Target, an ABC transporter domain-containing protein from an Actinomycetes bacterium: MTCDSISLQRGSARVLSDFSLEIQEKAITAIVGANGCGKSTLISVLAGDLTPDSGSVKLLEKDLQQFSLRELAAMRSVVLQHQNFWLAYSVREVIEMGQDGPSLARVDQVMSELGITEIAGQSVLTLSGGQGQRVAIARALVRDTPIYLFDEPFASQDRESRKALIEIFRGLREQGKTIVIIAHLADGDLEWCDHIIEKLA
Starting nanobody, numbered sequentially along the chain: DVQLVESGGGLVQPGGSLRLSCAASESISGILILAWYRQGPGEQRELVAVILSTGISFYADSVKGRFTISRDNAKNMVYLLMSNLRPEDTAVYYCNRYKGEPWGQGTQVTVSS

A model of the two together, with the target as the first chain:
Amino acid sequence: MTCDSISLQRGSARVLSDFSLEIQEKAITAIVGANGCGKSTLISVLAGDLTPDSGSVKLLEKDLQQFSLRELAAMRSVVLQHQNFWLAYSVREVIEMGQDGPSLARVDQVMSELGITEIAGQSVLTLSGGQGQRVAIARALVRDTPIYLFDEPFASQDRESRKALIEIFRGLREQGKTIVIIAHLADGDLEWCDHIIEKLA
Amino acid sequence: DVQLVESGGGLVQPGGSLRLSCAASESISGILILAWYRQGPGEQRELVAVILSTGISFYADSVKGRFTISRDNAKNMVYLLMSNLRPEDTAVYYCNRYKGEPWGQGTQVTVSS
Repeated sequence: MTCDSISLQRGSARVLSDFSLEIQEKAITAIVGANGCGKSTLISVLAGDLTPDSGSVKLLEKDLQQFSLRELAAMRSVVLQHQNFWLAYSVREVIEMGQDGPSLARVDQVMSELGITEIAGQSVLTLSGGQGQRVAIARALVRDTPIYLFDEPFASQDRESRKALIEIFRGLREQGKTIVIIAHLADGDLEWCDHIIEKLA
Repeated sequence: DVQLVESGGGLVQPGGSLRLSCAASESISGILILAWYRQGPGEQRELVAVILSTGISFYADSVKGRFTISRDNAKNMVYLLMSNLRPEDTAVYYCNRYKGEPWGQGTQVTVSS
């Protein structure tokens, strides 16, 4: 996945300005910057959910805009910083929506790794911010795509949950997955990542 | 590295069909993205088609609707079914992991009347 000179303006603010990036495959890449630097906008552009005003984003050597929504869903899973649960589905039901077919063992495994098995029957409307984020991560993991995009996955997690997430991301890399994480410097040490990219100077 | 050996190339007339095969030295079931590339005379190698471990496929615009990539994990094989061939499809065709190395010898496809 490659960004070539992308720019994006929201209202009067330039959120991205002539930004270029080549994301290394089969690696964990952290993109770091200050708050308000357009990090969440970058994740939306990489996901194909937001079109830049200029420049291009390429996936499989094709412009990202040439992909259908179904094709994008086959190539990448996205976890945003904020979870918007609008319907009273159970935790398990939300996670099952992430997969393309029946795989109860995959759902159970992912829920166990994220420590949410005990809340499987609970309504997603009752979750804490940290629980909601882990449910969203679980839903993405059961999708089983080549690329994972995480927007601040550590923001609502304690130290032990952070360590568990790091091991999950390492396991995905060992499976040949490409992982992109939007991170804040205050989220702790990022030396466990294969690549660290500072978006803003 | 998984060794991938291409075969099935040849001379074919315009509008004809050809099926390329790619035999892997090791199991391909764990390979997320397998690909066919081609390189015409004096040209850069270009991506033609990819197939995911899930079976979902993607194609370059120049071949979409004419070529079909498939994989058989049980036989450790990747295939490229080419139909409605054109002179511009003349190239050496390579099979590899997406952005993988090293490259095999490839298999020559020549489309000529």
Every structure and every effect described here is computed by a prediction model, and none has been confirmed by experiment.

Q: The first parent is the starting nanobody. Its Ile33, in CDR1, touches the target's Pro146, and its Phe58, in CDR2, packs against the target's Leu60, Phe67, Glu71 and Met75. Does the binder bind the target better with Ile33→Gln + Phe58→Ala?

A: No, the prediction is far worse, and the parent stays. The model no longer settles on a placement for the mutant, so neither new residue has a contact to describe. Both mutations remove hydrophobic surface, which probably matters here, but the pair cannot say which loss costs more.

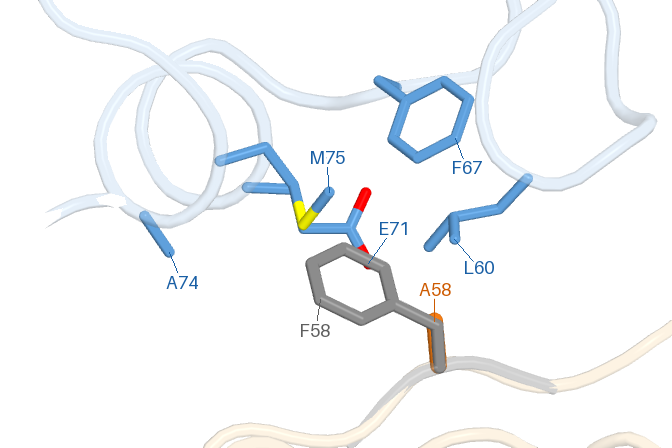
Phe58→Ala, laid onto the earlier design's pose, with the old side chain gray, the new one orange and the target's Leu60, Phe67, Glu71, Ala74 and Met75 blue. The close-ups each come from a single predicted structure, whose polar contacts are dashed; the description keeps to bonds found in a majority of the models.

Q: The binder's Tyr98, in CDR3, packs against the target's Glu25 and Leu60. Does Tyr98→Asp undermine what the parent already does well against the target?

A: No, it builds on it: predicted binding is far better, and this mutant becomes the parent. The Asp98 side chain hydrogen-bonds to the backbone of the target's Met1 and Leu60 and packs against Leu59 and Leu60. The pose shifts, so the binder's Ile33 and Tyr37 now reach Leu60 as well, while Leu47, Leu52 and Phe58 each give up a contact. A likely reason is that a small, charged side chain can bond with the target's backbone where the bulky Tyr only packed.

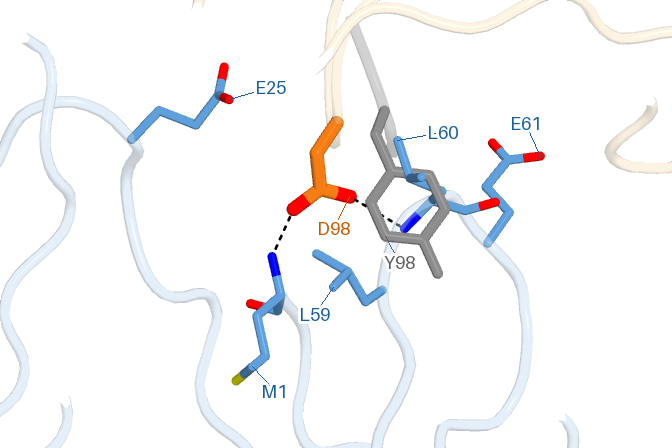
Tyr98→Asp, with the old binder laid onto the new pose, beside the target's Met1, Glu25, Leu59, Leu60 and Glu61.

Q: In the new parent, the binder's Leu32, in CDR1, packs against the target's Pro146, Gly176 and Lys177. Does the Leu32→Arg variant hold on to the target more tightly?

A: Seemingly not; its grip is predicted to loosen, and the parent stays. Arg32 still touches Pro146 and Gly176 and gains a hydrogen bond to the backbone of Gln175. It also places its positive charge close to that of Lys177, and this repulsion may outweigh the new bond.

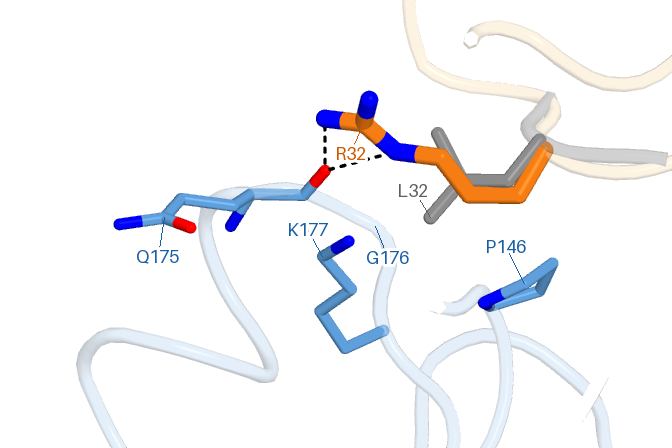
Leu32→Arg beside the target's Pro146, Gln175, Gly176 and Lys177.

Q: Leu32 is as before, and the binder's Thr54, in CDR2, packs against the target's Asp144. Give me a call on Leu32→Met + Thr54→Asn: keep, cut, or indifferent?

A: Keep; binding is predicted to improve, and both mutations carry forward into the parent. Met32 covers the same three target residues as Leu32. Asn54 hydrogen-bonds to the backbone of Asp144, and the binder's Leu52 touches Pro146 again. The new bond is a plausible source of the gain, but the two mutations were not tested apart.

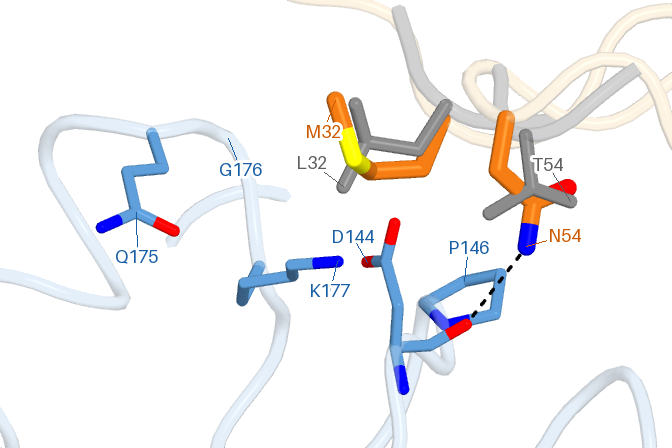
Leu32→Met and Thr54→Asn beside the target's Asp144, Pro146, Gln175, Gly176 and Lys177.

Q: Asn54 now holds the backbone of the target's Asp144, and the binder's Lys99, in CDR3, packs against the target's Thr2 and Glu22. Does the binder bind the target better with Asn54→Thr + Lys99→Phe?

A: No, it is predicted to be far worse, and the parent stays. Thr54 still packs against Asp144 but without the hydrogen bond. Phe99 leaves Thr2 and Glu22 for Glu25, and the neighboring Asp98 loses its bond to Met1 and its contact with Leu59. A large aromatic ring probably suits this polar, charged edge poorly, though the share of each mutation is unknown.

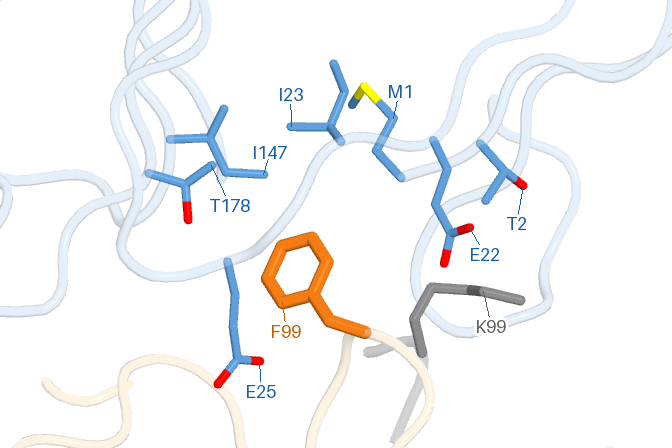
Lys99→Phe beside the target's Met1, Thr2, Glu22, Ile23, Glu25, Ile147 and Thr178.

Q: The binder's Gly30, in CDR1, makes only slight contact with the target's Gln175 and Gly176. Does Gly30→Thr undermine what the parent already does well against the target?

A: No, it keeps pace; the prediction is about the same, and the parent stays. Thr30 hydrogen-bonds to the target's Lys26 and packs against Lys26 and Gln175. The contacts do not explain why these additions bring no gain.

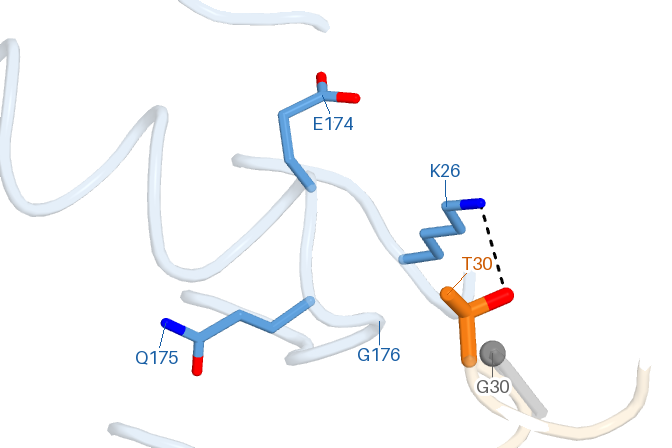
Gly30→Thr beside the target's Lys26, Glu174, Gln175 and Gly176.

Q: The binder's Leu52, in CDR2, packs against the target's Ala74, Met75 and Pro146, while Lys99 touches Thr2 and Glu22. Does the Leu52→Tyr + Lys99→Pro variant hold on to the target more tightly?

A: Seemingly not; its predicted grip loosens greatly, and the parent stays. The model finds no dependable placement, so there are no new contacts to read. Tyr is bigger and more polar than Leu, which may not suit this hydrophobic spot, but the Pro could be at fault too.

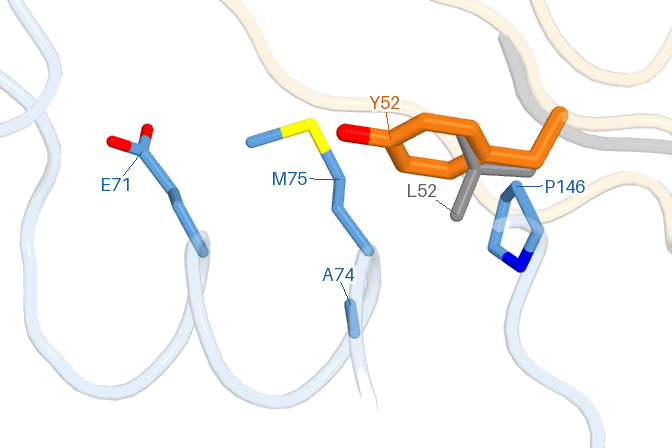
Leu52→Tyr, laid onto the earlier design's pose, beside the target's Glu71, Ala74, Met75 and Pro146.

Q: The binder's Arg97, in CDR3, forms a salt bridge with the target's Glu25. Give me a call on Arg97→Leu: keep, cut, or indifferent?

A: Cut; binding is predicted to be far worse, and the parent stays. Leu97 finds no lasting contact on the target, and its neighbor Asp98 loses both backbone hydrogen bonds and its contact with Leu59. Leu has no charge to pair with Glu25, which is the likely root of the loss.

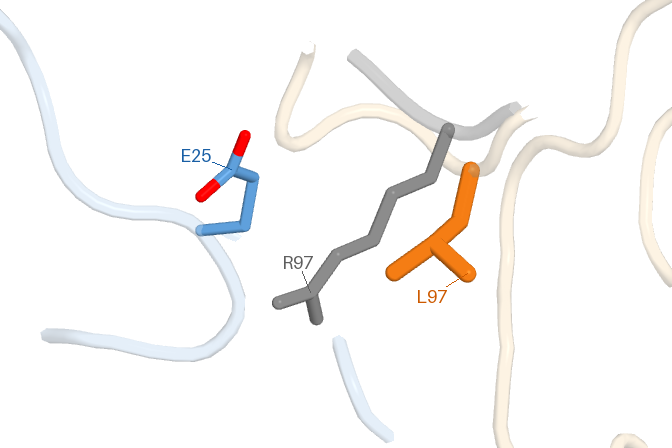
Arg97→Leu beside the target's Glu25.

Q: In the current parent, the binder's Phe58 packs against the target's Phe67, Glu71 and Met75. Does the binder bind the target better with Phe58→Arg?

A: No, the model expects far worse binding, and the parent stays. It gives no reliable pose for the mutant. Arg could in principle attract Glu71, but it gives up the aromatic, hydrophobic surface facing Phe67 and Met75, which seems to matter more.

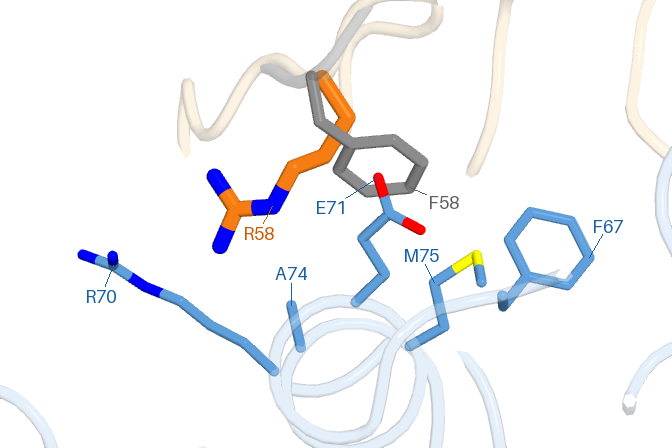
Phe58→Arg, laid onto the earlier design's pose, beside the target's Phe67, Arg70, Glu71, Ala74 and Met75.

Q: The binder's Asp98 hydrogen-bonds to the backbone of the target's Met1 and Leu60 and packs against Leu59 and Leu60. Does Asp98→Phe undermine what the parent already does well against the target?

A: Yes, it undermines it: predicted binding is far worse, and the parent stays. No trustworthy placement emerges. The side chain of Phe cannot form hydrogen bonds like those of Asp98, which likely explains much of the drop.

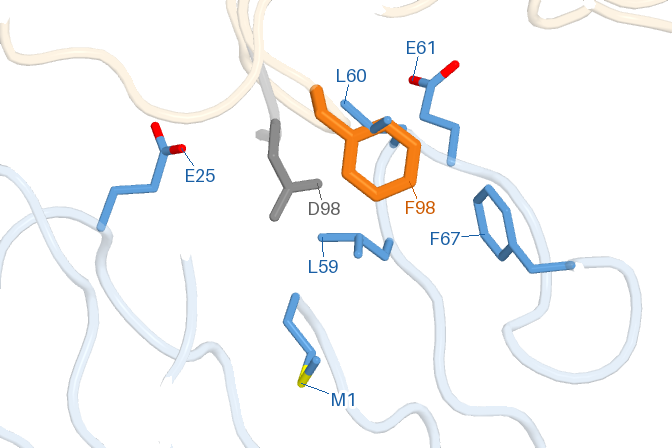
Asp98→Phe, laid onto the earlier design's pose, beside the target's Met1, Glu25, Leu59, Leu60, Glu61 and Phe67.

Q: Arg97 is again the site, with its salt bridge to the target's Glu25. Does the Arg97→Asn variant hold on to the target more tightly?

A: Seemingly not; its grip is predicted to loosen, and the parent stays. Asn97 only grazes Glu25 and Leu60. Asp98 and Lys99 move against Glu25, and Asp98 loses its two backbone bonds and Leu59. Asn is polar but uncharged, so it probably cannot replace the salt bridge.

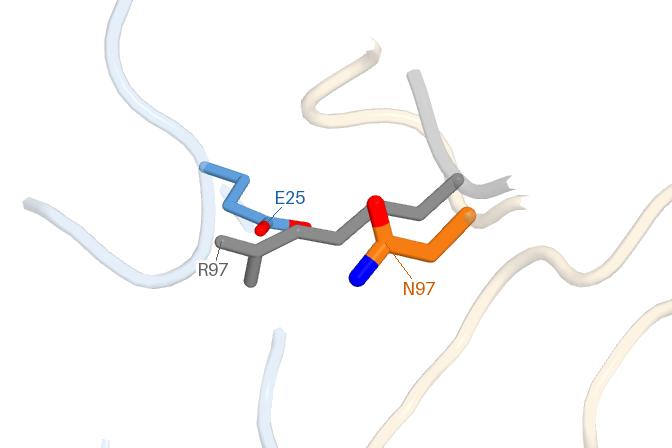
Arg97→Asn beside the target's Glu25.

Q: The binder's Leu52 packs against the target's Ala74, Met75 and Pro146. Give me a call on Leu52→Phe: keep, cut, or indifferent?

A: Cut; binding is predicted to be far worse, and the parent stays. The model cannot place this mutant with confidence. Phe is as hydrophobic as the site could ask for, so its greater size is the likelier problem.

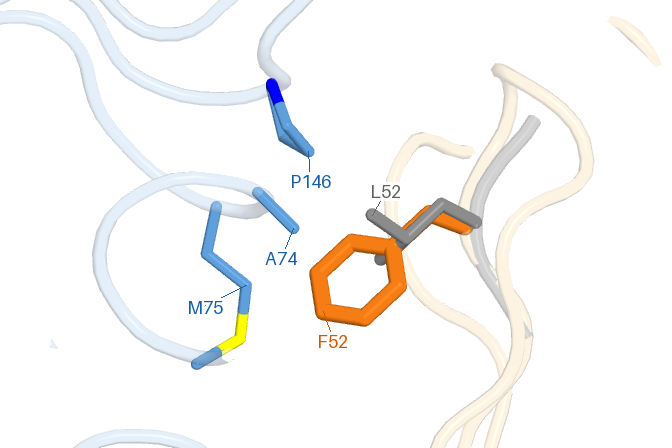
Leu52→Phe, laid onto the earlier design's pose, beside the target's Ala74, Met75 and Pro146.

Q: The binder's Val50, in CDR2, packs against the target's Leu60, and Asp98 holds the backbone of Met1 and Leu60. Does the binder bind the target better with Val50→Leu + Asp98→Ser?

A: No, it is predicted to be far worse, and the parent stays. Leu50 still packs against Leu60. Ser98 bonds to Glu25 instead of the target's backbone, while keeping Leu60. Elsewhere, the binder's Arg45 loses its salt bridge with Glu61, and Phe58 trades Phe67 and Met75 for Arg70 and Ala74. Losing the charged Asp98 may be the larger cost, but the pair leaves that open.

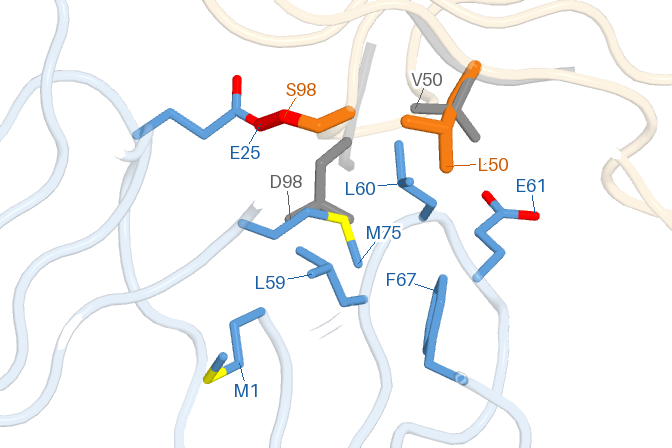
Asp98→Ser and Val50→Leu beside the target's Met1, Glu25, Leu59, Leu60, Glu61, Phe67 and Met75.

Q: Gly30 lies lightly near the target's Gln175 and Gly176, and Lys99 packs against Thr2 and Glu22. Does Gly30→Gln + Lys99→Ser undermine what the parent already does well against the target?

A: No, it keeps pace; predicted binding is about the same, and the parent stays. Gln30 hydrogen-bonds to Lys26 and to the backbone of Glu174, and packs against Gln175. Ser99 makes only faint contact with Met1, Thr2 and Glu22. A gain at one site may offset a loss at the other, or neither may count for much.

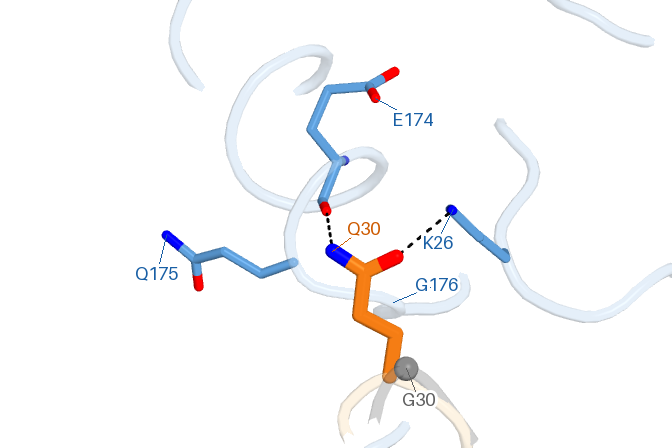
Gly30→Gln beside the target's Lys26, Glu174, Gln175 and Gly176.

Q: Leu52 packs against the target's Ala74, Met75 and Pro146, and Phe58 against Phe67, Glu71 and Met75. Does the Leu52→Ile + Phe58→Met variant hold on to the target more tightly?

A: Seemingly not; its grip is predicted to loosen, and the parent stays. Ile52 keeps all three contacts. Met58 keeps Glu71 and Met75 but loses Phe67, perhaps because it lacks an aromatic ring. That points toward position 58 without proving it.

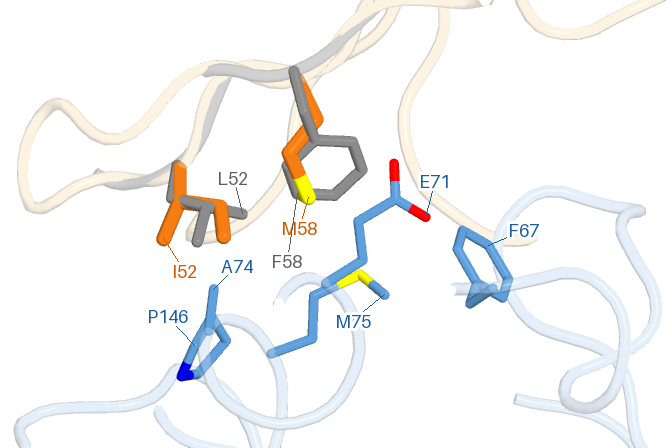
Leu52→Ile and Phe58→Met beside the target's Phe67, Glu71, Ala74, Met75 and Pro146.

Q: Lys99 packs against the target's Thr2 and Glu22. Give me a call on Lys99→Arg: keep, cut, or indifferent?

A: Indifferent; predicted binding is flat, and the parent stays. Arg99 only brushes Glu22. The positive charge is preserved, which may be why so little changes.

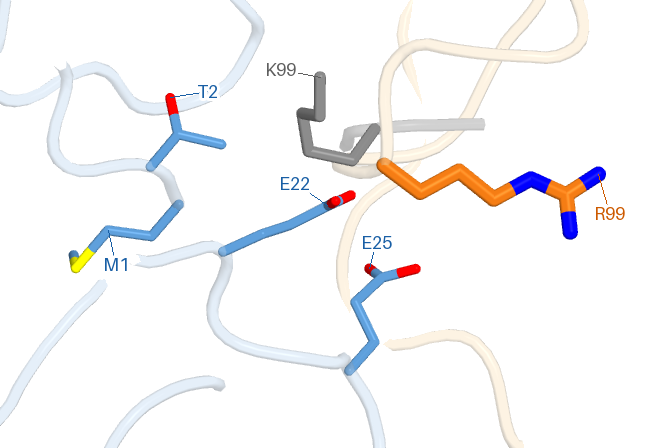
Lys99→Arg beside the target's Met1, Thr2, Glu22 and Glu25.

Q: The binder's Met32 packs against the target's Pro146, Gly176 and Lys177, and Asp98 makes its backbone bonds to Met1 and Leu60. Does the binder bind the target better with Met32→Asn + Asp98→Tyr?

A: No, the prediction is far worse, and the parent stays. Asn32 hydrogen-bonds to Lys177 and to the backbone of Gln175 and Gly176, but loses Pro146. Tyr98 packs against Glu25 and Leu60 with no hydrogen bond. The pose shifts, Ile33 and Tyr37 lose Leu60, and Arg97 ends up near the like-charged Lys26. Losing the bonds of Asp98 probably hurts, though Asn32 may contribute.

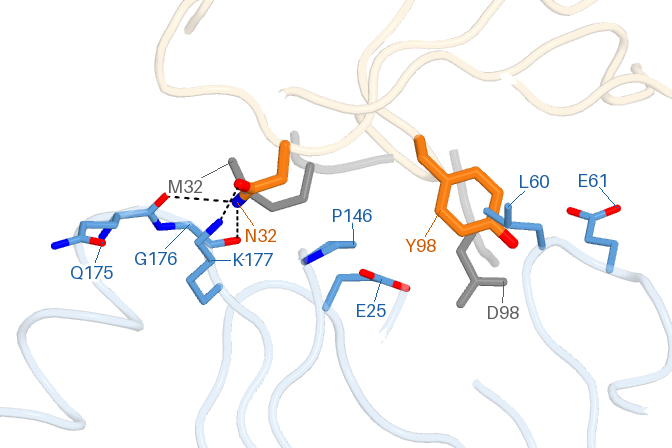
Met32→Asn and Asp98→Tyr beside the target's Glu25, Leu60, Glu61, Pro146, Gln175, Gly176 and Lys177.

Q: In the parent, the binder's Ile33 packs against the target's Leu60 and Pro146. Does Ile33→Thr undermine what the parent already does well against the target?

A: Yes, it undermines it: predicted binding is worse, and the parent stays. Thr33 keeps Leu60 but loses Pro146. Nearby, Arg45 loses its salt bridge with Glu61, Asp98 loses Leu59 and Lys99 loses Thr2, while Tyr37 gains Glu61. Thr is more polar than Ile, which likely suits Leu60 and Pro146 less well.

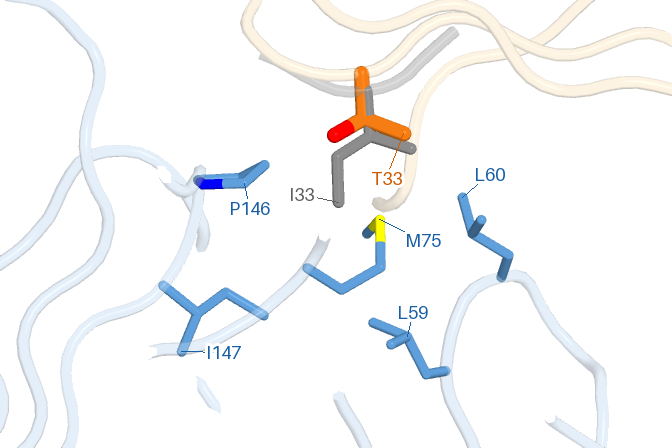
Ile33→Thr beside the target's Leu59, Leu60, Met75, Pro146 and Ile147.

The overall best is therefore the parent carrying Tyr98→Asp, Leu32→Met and Thr54→Asn, predicted to bind far better than the starting nanobody.
Final nanobody: DVQLVESGGGLVQPGGSLRLSCAASESISGIMILAWYRQGPGEQRELVAVILSNGISFYADSVKGRFTISRDNAKNMVYLLMSNLRPEDTAVYYCNRDKGEPWGQGTQVTVSS

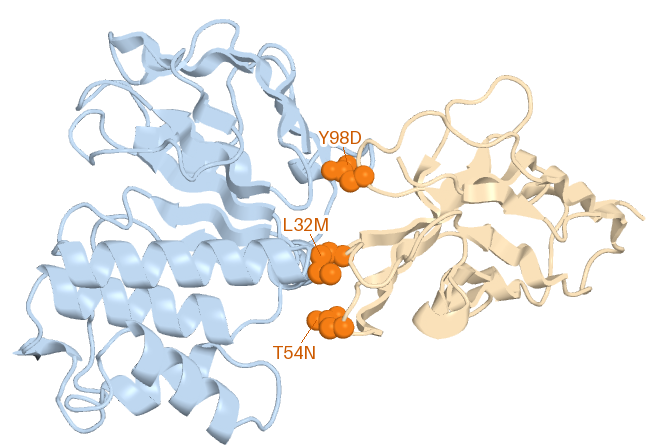
The whole final complex, with the target pale blue, the binder pale orange and the side chains that differ from the start shown as orange spheres.

What does this target want from a binder? The predictions favor Asp at position 98, where the side chain can bond to the backbone of Met1 and Leu60; Tyr and Phe fare far worse there, and Ser also falls in a pair. They favor Arg at 97 to pair with Glu25, since neither Leu nor Asn replaces it. Position 58 wants an aromatic, hydrophobic side chain against Phe67 and Met75: Arg fails alone, and Ala and Met fall in pairs. Position 52 wants a mid-sized aliphatic one, because Phe alone is too much, while Ile keeps the contacts but was tested only in a losing pair. Position 33 wants a hydrophobic residue for Leu60 and Pro146. At 32, Leu or Met suits, and a positive charge beside Lys177 is best avoided. Asn at 54 looks helpful, though it was never tested alone. Positions 30 and 99 appear forgiving: Thr at 30 and Arg at 99 change little, although Phe and Pro at 99 appear only in mutants that fall far.